User: The target is UPF0235 protein EDD80_10818, from bacteria.

Target sequence: MIQPHAEGVILFLHIQPGASTTEVAGLYGDSLKIRVHAPPVDGKANKALLDFLTKLFDVPRSRVQLLKGETGRKKSVLIRGISLPAAKAVLPEK

Starting nanobody, numbered sequentially along the chain: EVQLVESGGGLVQPGGSLRLSCAASDYTASIFRMGWYRQAPGKGREFVAAISRNDTTYYADSVKGRFTISRDNSKNTVYLQMNSLRAEDTAVYYCAALRVFRGFKRYWGQGTQVTVSS

Predicted complex (target, then binder):
């Protein structure tokens, strides 16, 4: 799930920590499912997630901001400076 | 390993056309998401166009209506038809392939120069 935003796009994510690699795992309901290679300790999964998203969308780290879900599996993330078509081009298709 | 080789760049006058080609490793164009990005001197790399495995196309607003992405799976090649070229289209154009299975990976070609100048 992805929505346009005045500054870029908002992603709605379901994260699964403790994975062997960080990867897009498909769709989960209305969310994008991401497996995260990080322990569920002291925000390490959040850092690993945000670092992964910079590579996925090819944007600087400063343009990636966690909006909601700091302590849960459901998260929303703002990616600034990317258009909806550019973001959809790298996401899995339903 | 995925290999991507761009061709078709060159010098063209404003209003002209060029057709870029991206020859890909075996089966890459049919099973990967393919796209074009560009980078002008002193600027970051910017999205131009992409085509998904099911032929859904995406375009940056700045090129929509002027550029067309397509592919020929029998030749394992992706094309970018660029019409009505402008000076601001001057950049190095990169082909990209995106692997989504068993981890994310983006592969880049070496780039081909497009210069729009009188």
């Amino acid at each position: 799930m992805i929505q346009p935003h005045a500054e870029g796009v908002i992603l709605f994510l379901h994260i699964q920590p403790g994975a062997s690699t960080t990867e897009v795992a498909g769709l989960y309901g209305d969310s994008l499912k991401i497996r995260v290679h990080a322990p569920p300790v002291d925000g390490k999964a959040n850092k690993a997630l945000l670092d992964f998203l910079t590579k996925l969308f090819d944007v600087p780290r400063s343009r990636v901001q966690l909006l909601k879900g700091e302590t849960g599996r459901k998260k929303s993330v703002l990616i600034r400076g990317i258009s909806l078509p550019a973001a959809k081009a790298v996401l899995p298709e339903k | 390993e995925v290999q991507l080789v761009e061709s078709g760049g060159g010098l063209v006058q404003p209003g002209g056309s060029l057709r870029l080609s991206c020859a890909a490793s075996d089966y890459t164009a049919s099973i990967f998401r393919m796209g074009w990005y560009r980078q002008a001197p002193g600027k970051g790399r910017e999205f131009v166009a992409a085509i998904s495995r099911n032929d859904t196309t995406y375009y940056a607003d700045s090129v929509k209506g002027r550029f067309t992405i397509s592919r020929d799976n029998s030749k394992n090649t992706v094309y970018l038809q660029m019409n009505s070229l402008r000076a601001e289209d001057t950049a190095v154009y990169y082909c990209a392939a995106l692997r989504v299975f068993r981890g994310f990976k983006r592969y880049w070609g070496q780039g081909t120069q497009v210069t729009v100048s009188s």

Model: All structures and binding changes here are computational predictions rather than measurements.

User: What does Arg102Gly do in the nanobody's CDR3?

Model: Predicted affinity is essentially unchanged. Arg102 only grazes the target's Glu23, as does glycine, so the long, charged side chain seems to contribute little. The starting design remains the reference.

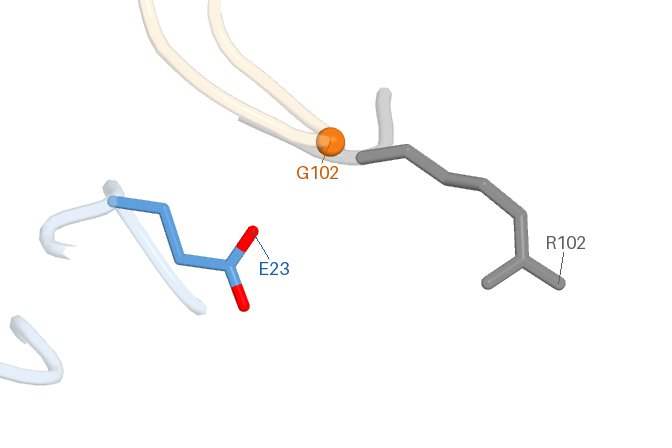
Arg102Gly beside Glu23, with the old side chain in gray, the new one in orange and target residues in blue. In every panel, a dashed line is a polar contact in that particular model; the text counts only contacts that most of the models share.

User: What about Arg33Leu in CDR1 with Tyr59Asn in CDR2?

Model: Predicted binding is much weaker, so neither swap is kept. Arg33 hydrogen-bonds to the target backbone at Ala89 and Leu91, while Tyr59 just brushes the target's Pro85. Leucine cannot supply those bonds, a plausible cause, but the swaps come together and the new complex is too uncertain to interpret.

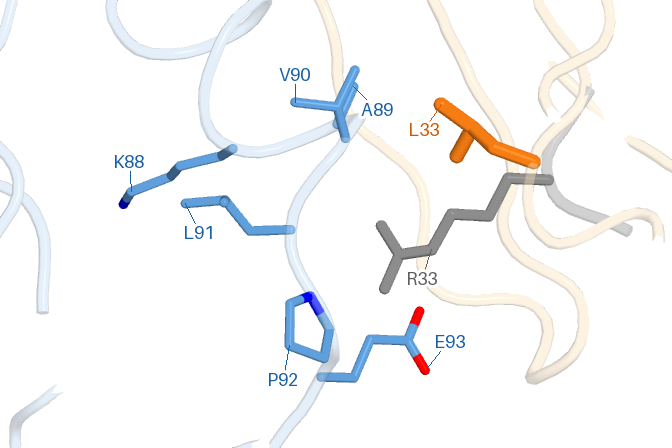
Arg33Leu with the target's Lys88 through Glu93.

User: And Asp55Gly, in CDR2?

Model: The swap is computed to be neutral. Neither aspartate nor glycine holds a consistent contact with the target. The binder's neighboring Thr56 gains a hydrogen bond to the target's Glu93, without a net benefit, and the reference stays.

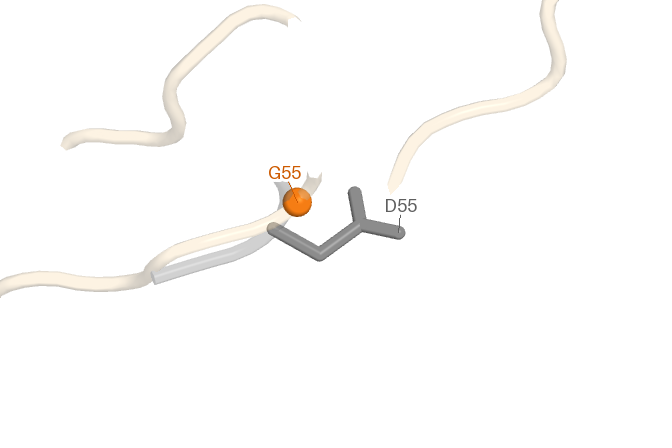
Asp55Gly, with no target residue near enough to be drawn.

User: How does Asn54Asp with Tyr58Asn fare, both in CDR2?

Model: Predicted affinity decreases sharply, and the design is dropped. In the reference, Asn54 skims the target's Glu93, and Tyr58 lies against its helical residues Lys88 and Ala89. The variant has no reliable placement. Aspartate may repel Glu93, and asparagine lacks tyrosine's broad packing surface, so either could be responsible.

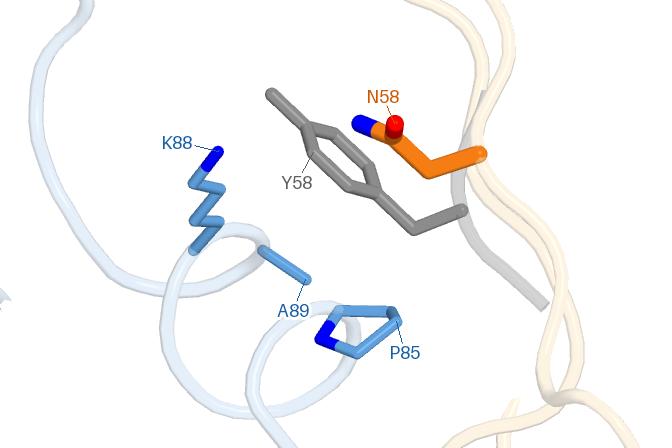
Tyr58Asn with the target's Pro85, Lys88 and Ala89.

User: What happens with Tyr59Phe and, in CDR3, Arg106Met?

Model: The pair is computed to be strongly unfavorable and is discarded. Tyr59 has only marginal contact with the target, whereas Arg106 hydrogen-bonds to the backbone of the target's Leu56, near the end of a helix. Methionine's side chain cannot donate that bond, making it the likelier culprit, though the swaps are not separated and the resulting pose is unreliable.

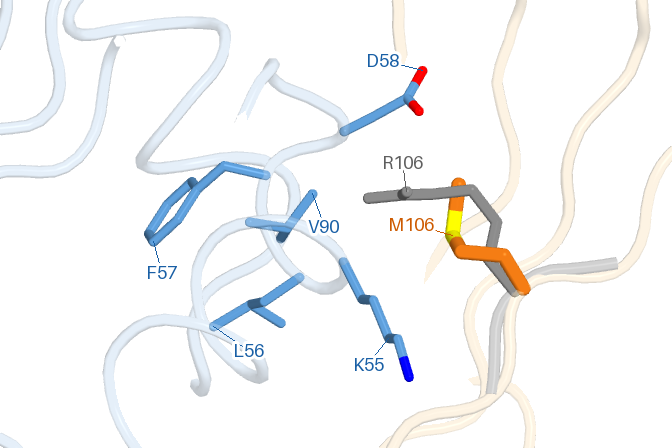
Arg106Met, laid onto the earlier design's pose, with the target's Lys55 through Asp58 and Val90.

User: What about Ser52Asp in CDR2 with Leu98Gly in CDR3?

Model: Predicted binding is far weaker, leaving the reference in place. Ser52 hydrogen-bonds to the target's Glu93, and Leu98 rests against its Val90. No dependable complex emerges after the swaps. Aspartate would bring like charges together and glycine would remove a hydrophobic contact, and both may matter.

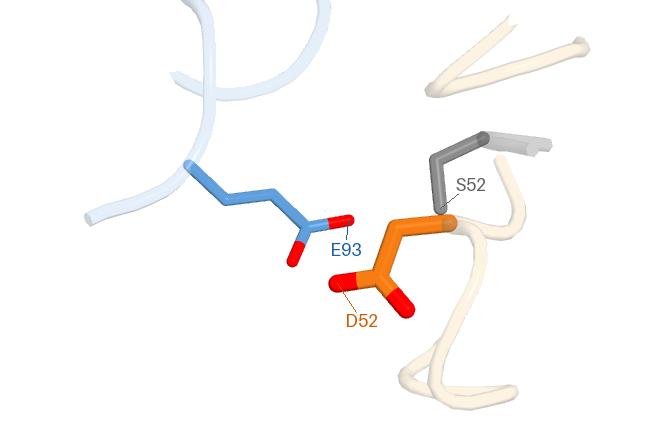
Ser52Asp beside the target's Glu93.

User: And Leu98Ile alone?

Model: Predicted affinity holds about level. Isoleucine, which branches closer to the backbone, makes lighter contact with the target's Val90 than leucine does. A snug fit there appears dispensable, at least with a similar hydrophobic residue. The reference keeps leucine.

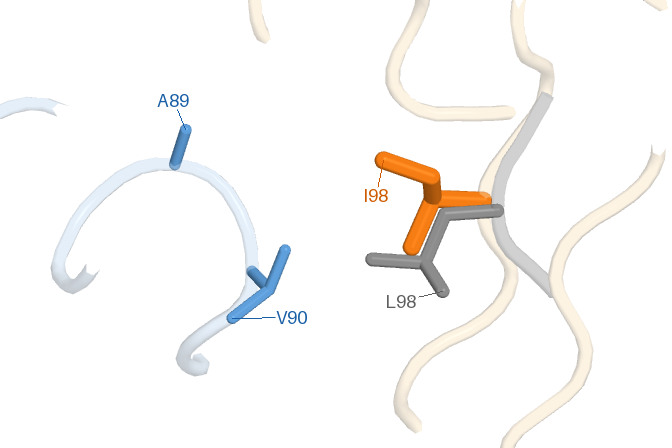
Leu98Ile with the target's Ala89 and Val90.

User: What does Phe104Ile do in CDR3?

Model: Predicted affinity increases, and this design becomes the reference. Both side chains nestle against Phe52, Lys55 and Leu56 on a target helix. Elsewhere in the binder, Arg106 gains packing against the target's Asp58, while the Gly103 backbone loses a hydrogen bond to the target's Glu23. A smaller aliphatic residue may suit this largely hydrophobic patch better than a ring, letting the loop settle differently.

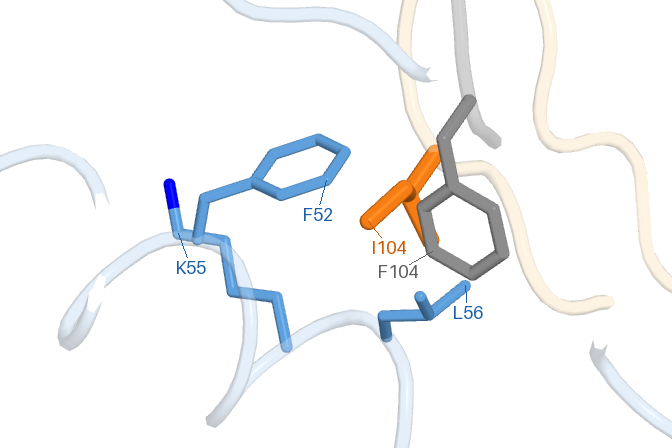
Phe104Ile against the target's Phe52, Lys55 and Leu56.

User: How about Arg33Lys with Arg106Thr?

Model: Predicted affinity falls steeply, so both arginines stay. In the reference, Arg33 bonds to the target backbone at Ala89 and Leu91, and Arg106 does so at Lys55 and Leu56. The variant cannot be placed with confidence. Lysine retains the charge but lacks arginine's flat, branched hydrogen-bonding tip, and threonine is probably too short, though their separate costs are unknown.

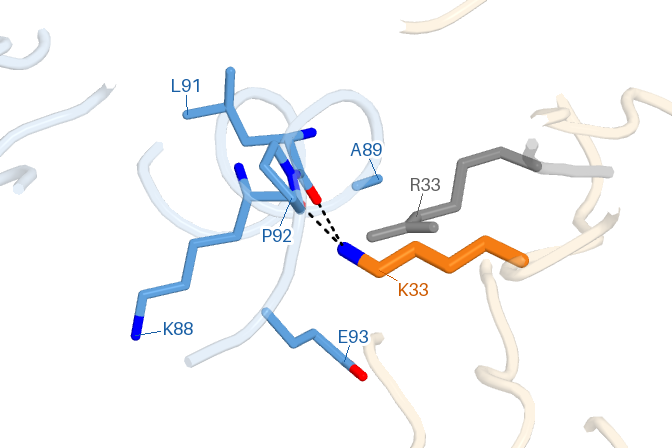
Arg33Lys with the target's Lys88, Ala89, Leu91, Pro92 and Glu93.

User: And Ile104Thr with Arg106Asn?

Model: This design is computed to be highly unfavorable and is set aside. Its binding geometry is uncertain, but threonine would put a hydroxyl where Ile104 meets the target's Phe52, Lys55 and Leu56. Asparagine can donate hydrogen bonds, yet may not reach the target backbone as Arg106 does. Either change could loosen CDR3's hold on this helix.

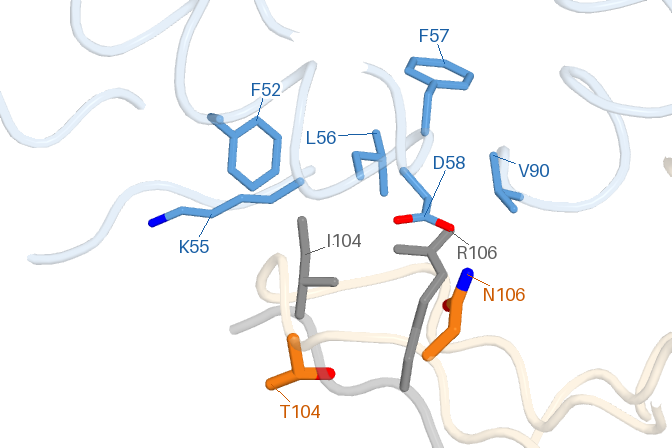
Ile104Thr and Arg106Asn with the target's Phe52, Lys55 through Asp58, and Val90.

User: What comes of Asn54Gly with Ile104Leu?

Model: Predicted binding is about the same, and the reference stands. Leucine covers the same target residues as isoleucine, suggesting that either aliphatic shape fits. Glycine gives up the hydrogen bond that Asn54 makes to the target's Glu93 in this reference. That bond may be worth little, unless the other swap offsets its loss.

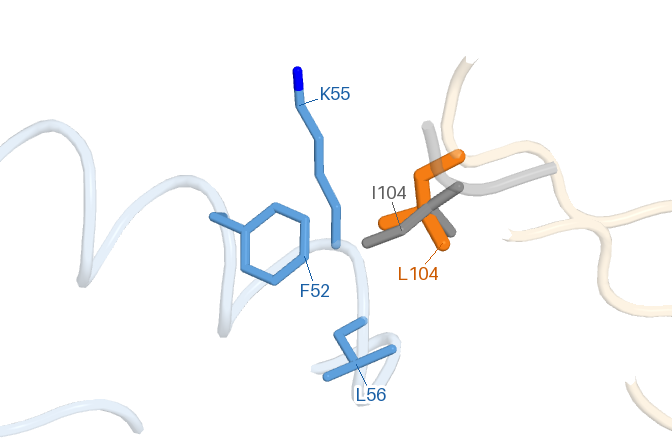
Ile104Leu against the target's Phe52, Lys55 and Leu56.

User: What about Asn54Ser with Arg102Gly?

Model: Predicted binding is stronger, and both swaps enter the reference. Serine preserves the hydrogen bond to the target's Glu93, while binder position 102 has no lasting target contact before or after, so the contacts do not explain the gain. Arg102Gly alone is neutral in the starting design, which hints at serine, but Asn54Ser is never tested alone.

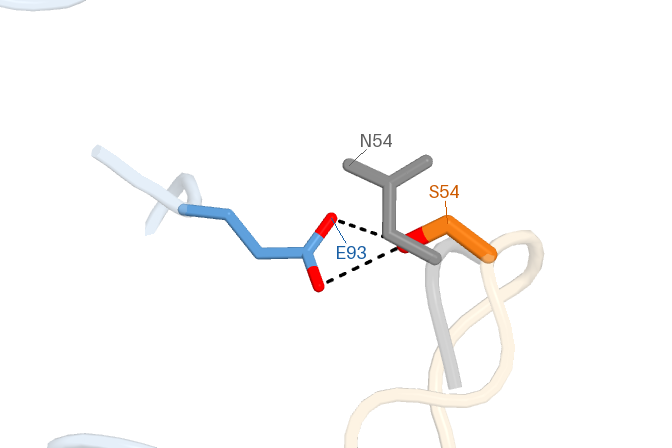
Asn54Ser beside the target's Glu93.

User: How do Ser54Arg and Tyr58His fare together?

Model: Predicted affinity decreases, so the reference is unchanged. Arg54 replaces serine's hydrogen bond with packing and a salt bridge to the target's Glu93, and His58 still lies against the target's Lys88 and Ala89. The binder's framework Arg45 also gains a salt bridge to the target's Asp58. These contacts do not account for the decline, although histidine's smaller ring or the cost of immobilizing arginine might.

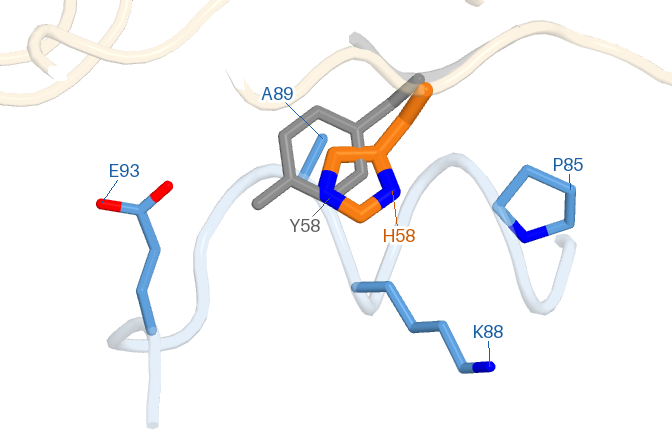
Tyr58His with the target's Pro85, Lys88, Ala89 and Glu93.

User: And Tyr59Thr with Val100Leu in CDR3?

Model: The combination is computed to be favorable and becomes the reference. Val100 only grazes the target's Leu56, whereas the longer leucine reaches its strand residue Val24 and loop residue Pro92. Thr59, like tyrosine, just brushes the target's Pro85. The binder's Tyr58 gains a hydrogen bond to the target's Glu93, while the binder's Phe32 loses packing against the target's Val90. Leucine's new hydrophobic contacts are a plausible explanation, though neither swap is isolated.

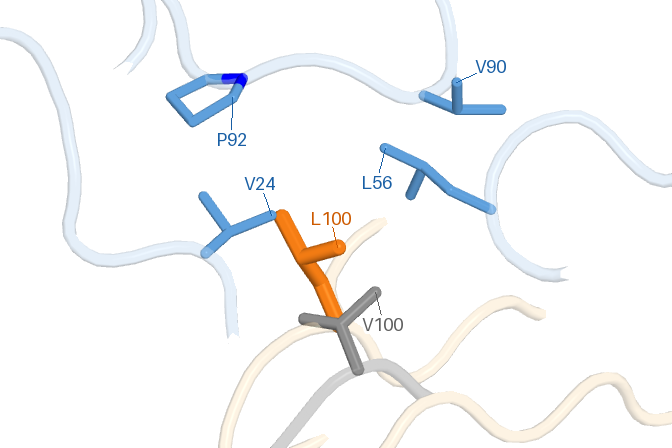
Val100Leu with the target's Val24, Leu56, Val90 and Pro92.

User: What do Ser52Lys and Thr56Ile do in CDR2?

Model: Predicted binding is much weaker, and neither is retained. Lys52 bonds to the target backbone at Lys88 and Leu91 and leans against Ala89 and Glu93, while Ile56 loses steady contact. The hydrogen bonds from the binder's Ser52, Thr56 and Tyr58 to the target's Glu93 all disappear. Packing also shifts around the binder's Phe32, Arg33 and Tyr58. The new contacts apparently cannot make up for the lost hydroxyl network.

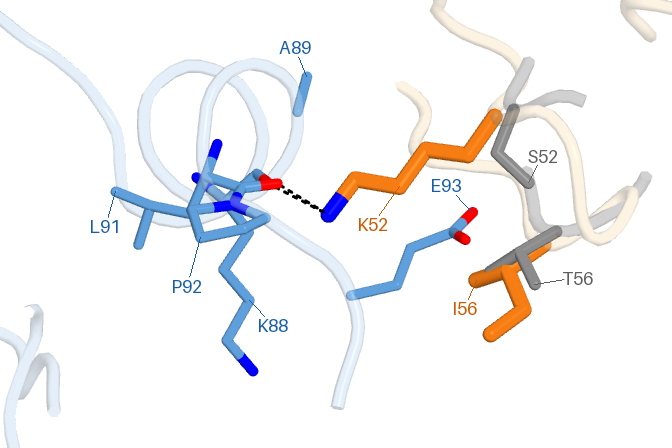
Ser52Lys and Thr56Ile with the target's Lys88, Ala89, Leu91, Pro92 and Glu93.

User: What about Arg33Ile with Thr59Met?

Model: Predicted affinity decreases, and the reference holds. Isoleucine keeps arginine's packing against the target's Ala89 but loses the backbone bonds to Ala89 and Leu91. Met59, like threonine, hardly meets the target's Pro85. The binder's Arg106 also loses its bond to the target's Lys55, while the binder's Phe32 and Arg45 regain contact with the target's Val90 and Asp58, respectively. The missing backbone bonds probably explain the decline, though Thr59Met may contribute.

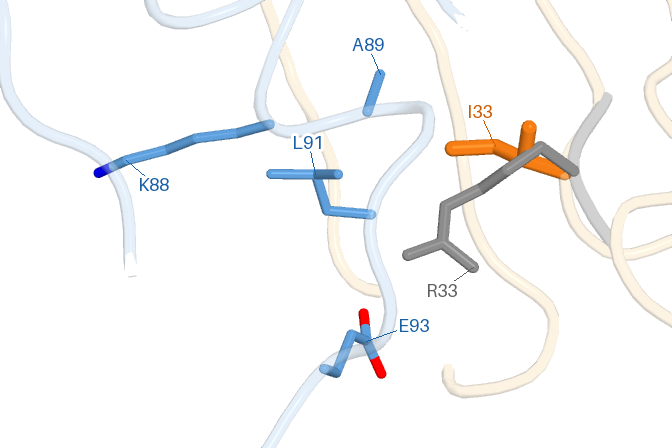
Arg33Ile with the target's Lys88, Ala89, Leu91 and Glu93.

User: Which design is best overall?

Model: It is the one carrying Asn54Ser, Tyr59Thr, Val100Leu, Arg102Gly and Phe104Ile. Its predicted binding is far stronger than the starting nanobody's, and its interface is modelled with confidence.

Final sequence: EVQLVESGGGLVQPGGSLRLSCAASDYTASIFRMGWYRQAPGKGREFVAAISRSDTTYTADSVKGRFTISRDNSKNTVYLQMNSLRAEDTAVYYCAALRLFGGIKRYWGQGTQVTVSS

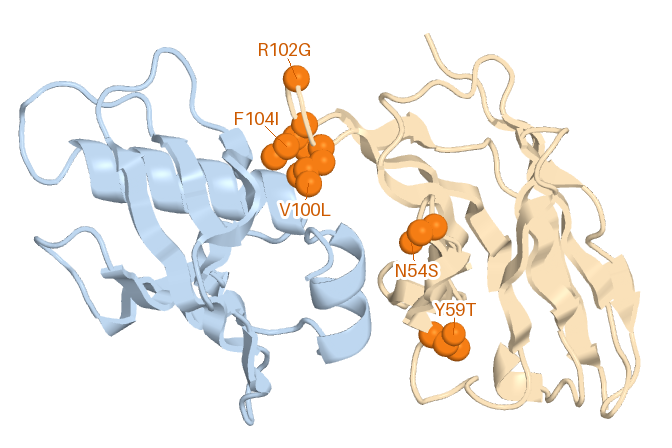
The final complex, with the target in pale blue, the binder in pale orange and side chains that differ from the start as orange spheres.

User: What does this target want from a binder?

Model: The predictions favor arginines at binder positions 33 and 106, bonding to the target backbone at Ala89 and Leu91 and at Lys55 and Leu56, respectively. Every design replacing either has weaker predicted binding, though always with a second swap present. They also favor hydroxyl groups around the target's Glu93, supplied by the binder's Ser52, Ser54, Thr56 and Tyr58.

Hydrophobic contacts complete the modelled interface. Binder position 104 suits isoleucine, or probably leucine, against the target's Phe52, Lys55 and Leu56. The binder's Leu100 reaches the target's Val24 and Pro92, and position 98 accepts leucine or isoleucine beside the target's Val90. The binder's Phe32, Phe47, Tyr58 and Phe101 add aromatic packing, though the phenylalanines are untested. Binder positions 55 and 102 tolerate glycine.

With the caution that the evidence comes from paired swaps, the predictions argue against acidic or long basic replacements at binder positions 52 and 54, smaller residues at 58, glycine at 98, a polar residue at 104, and giving up either backbone-binding arginine.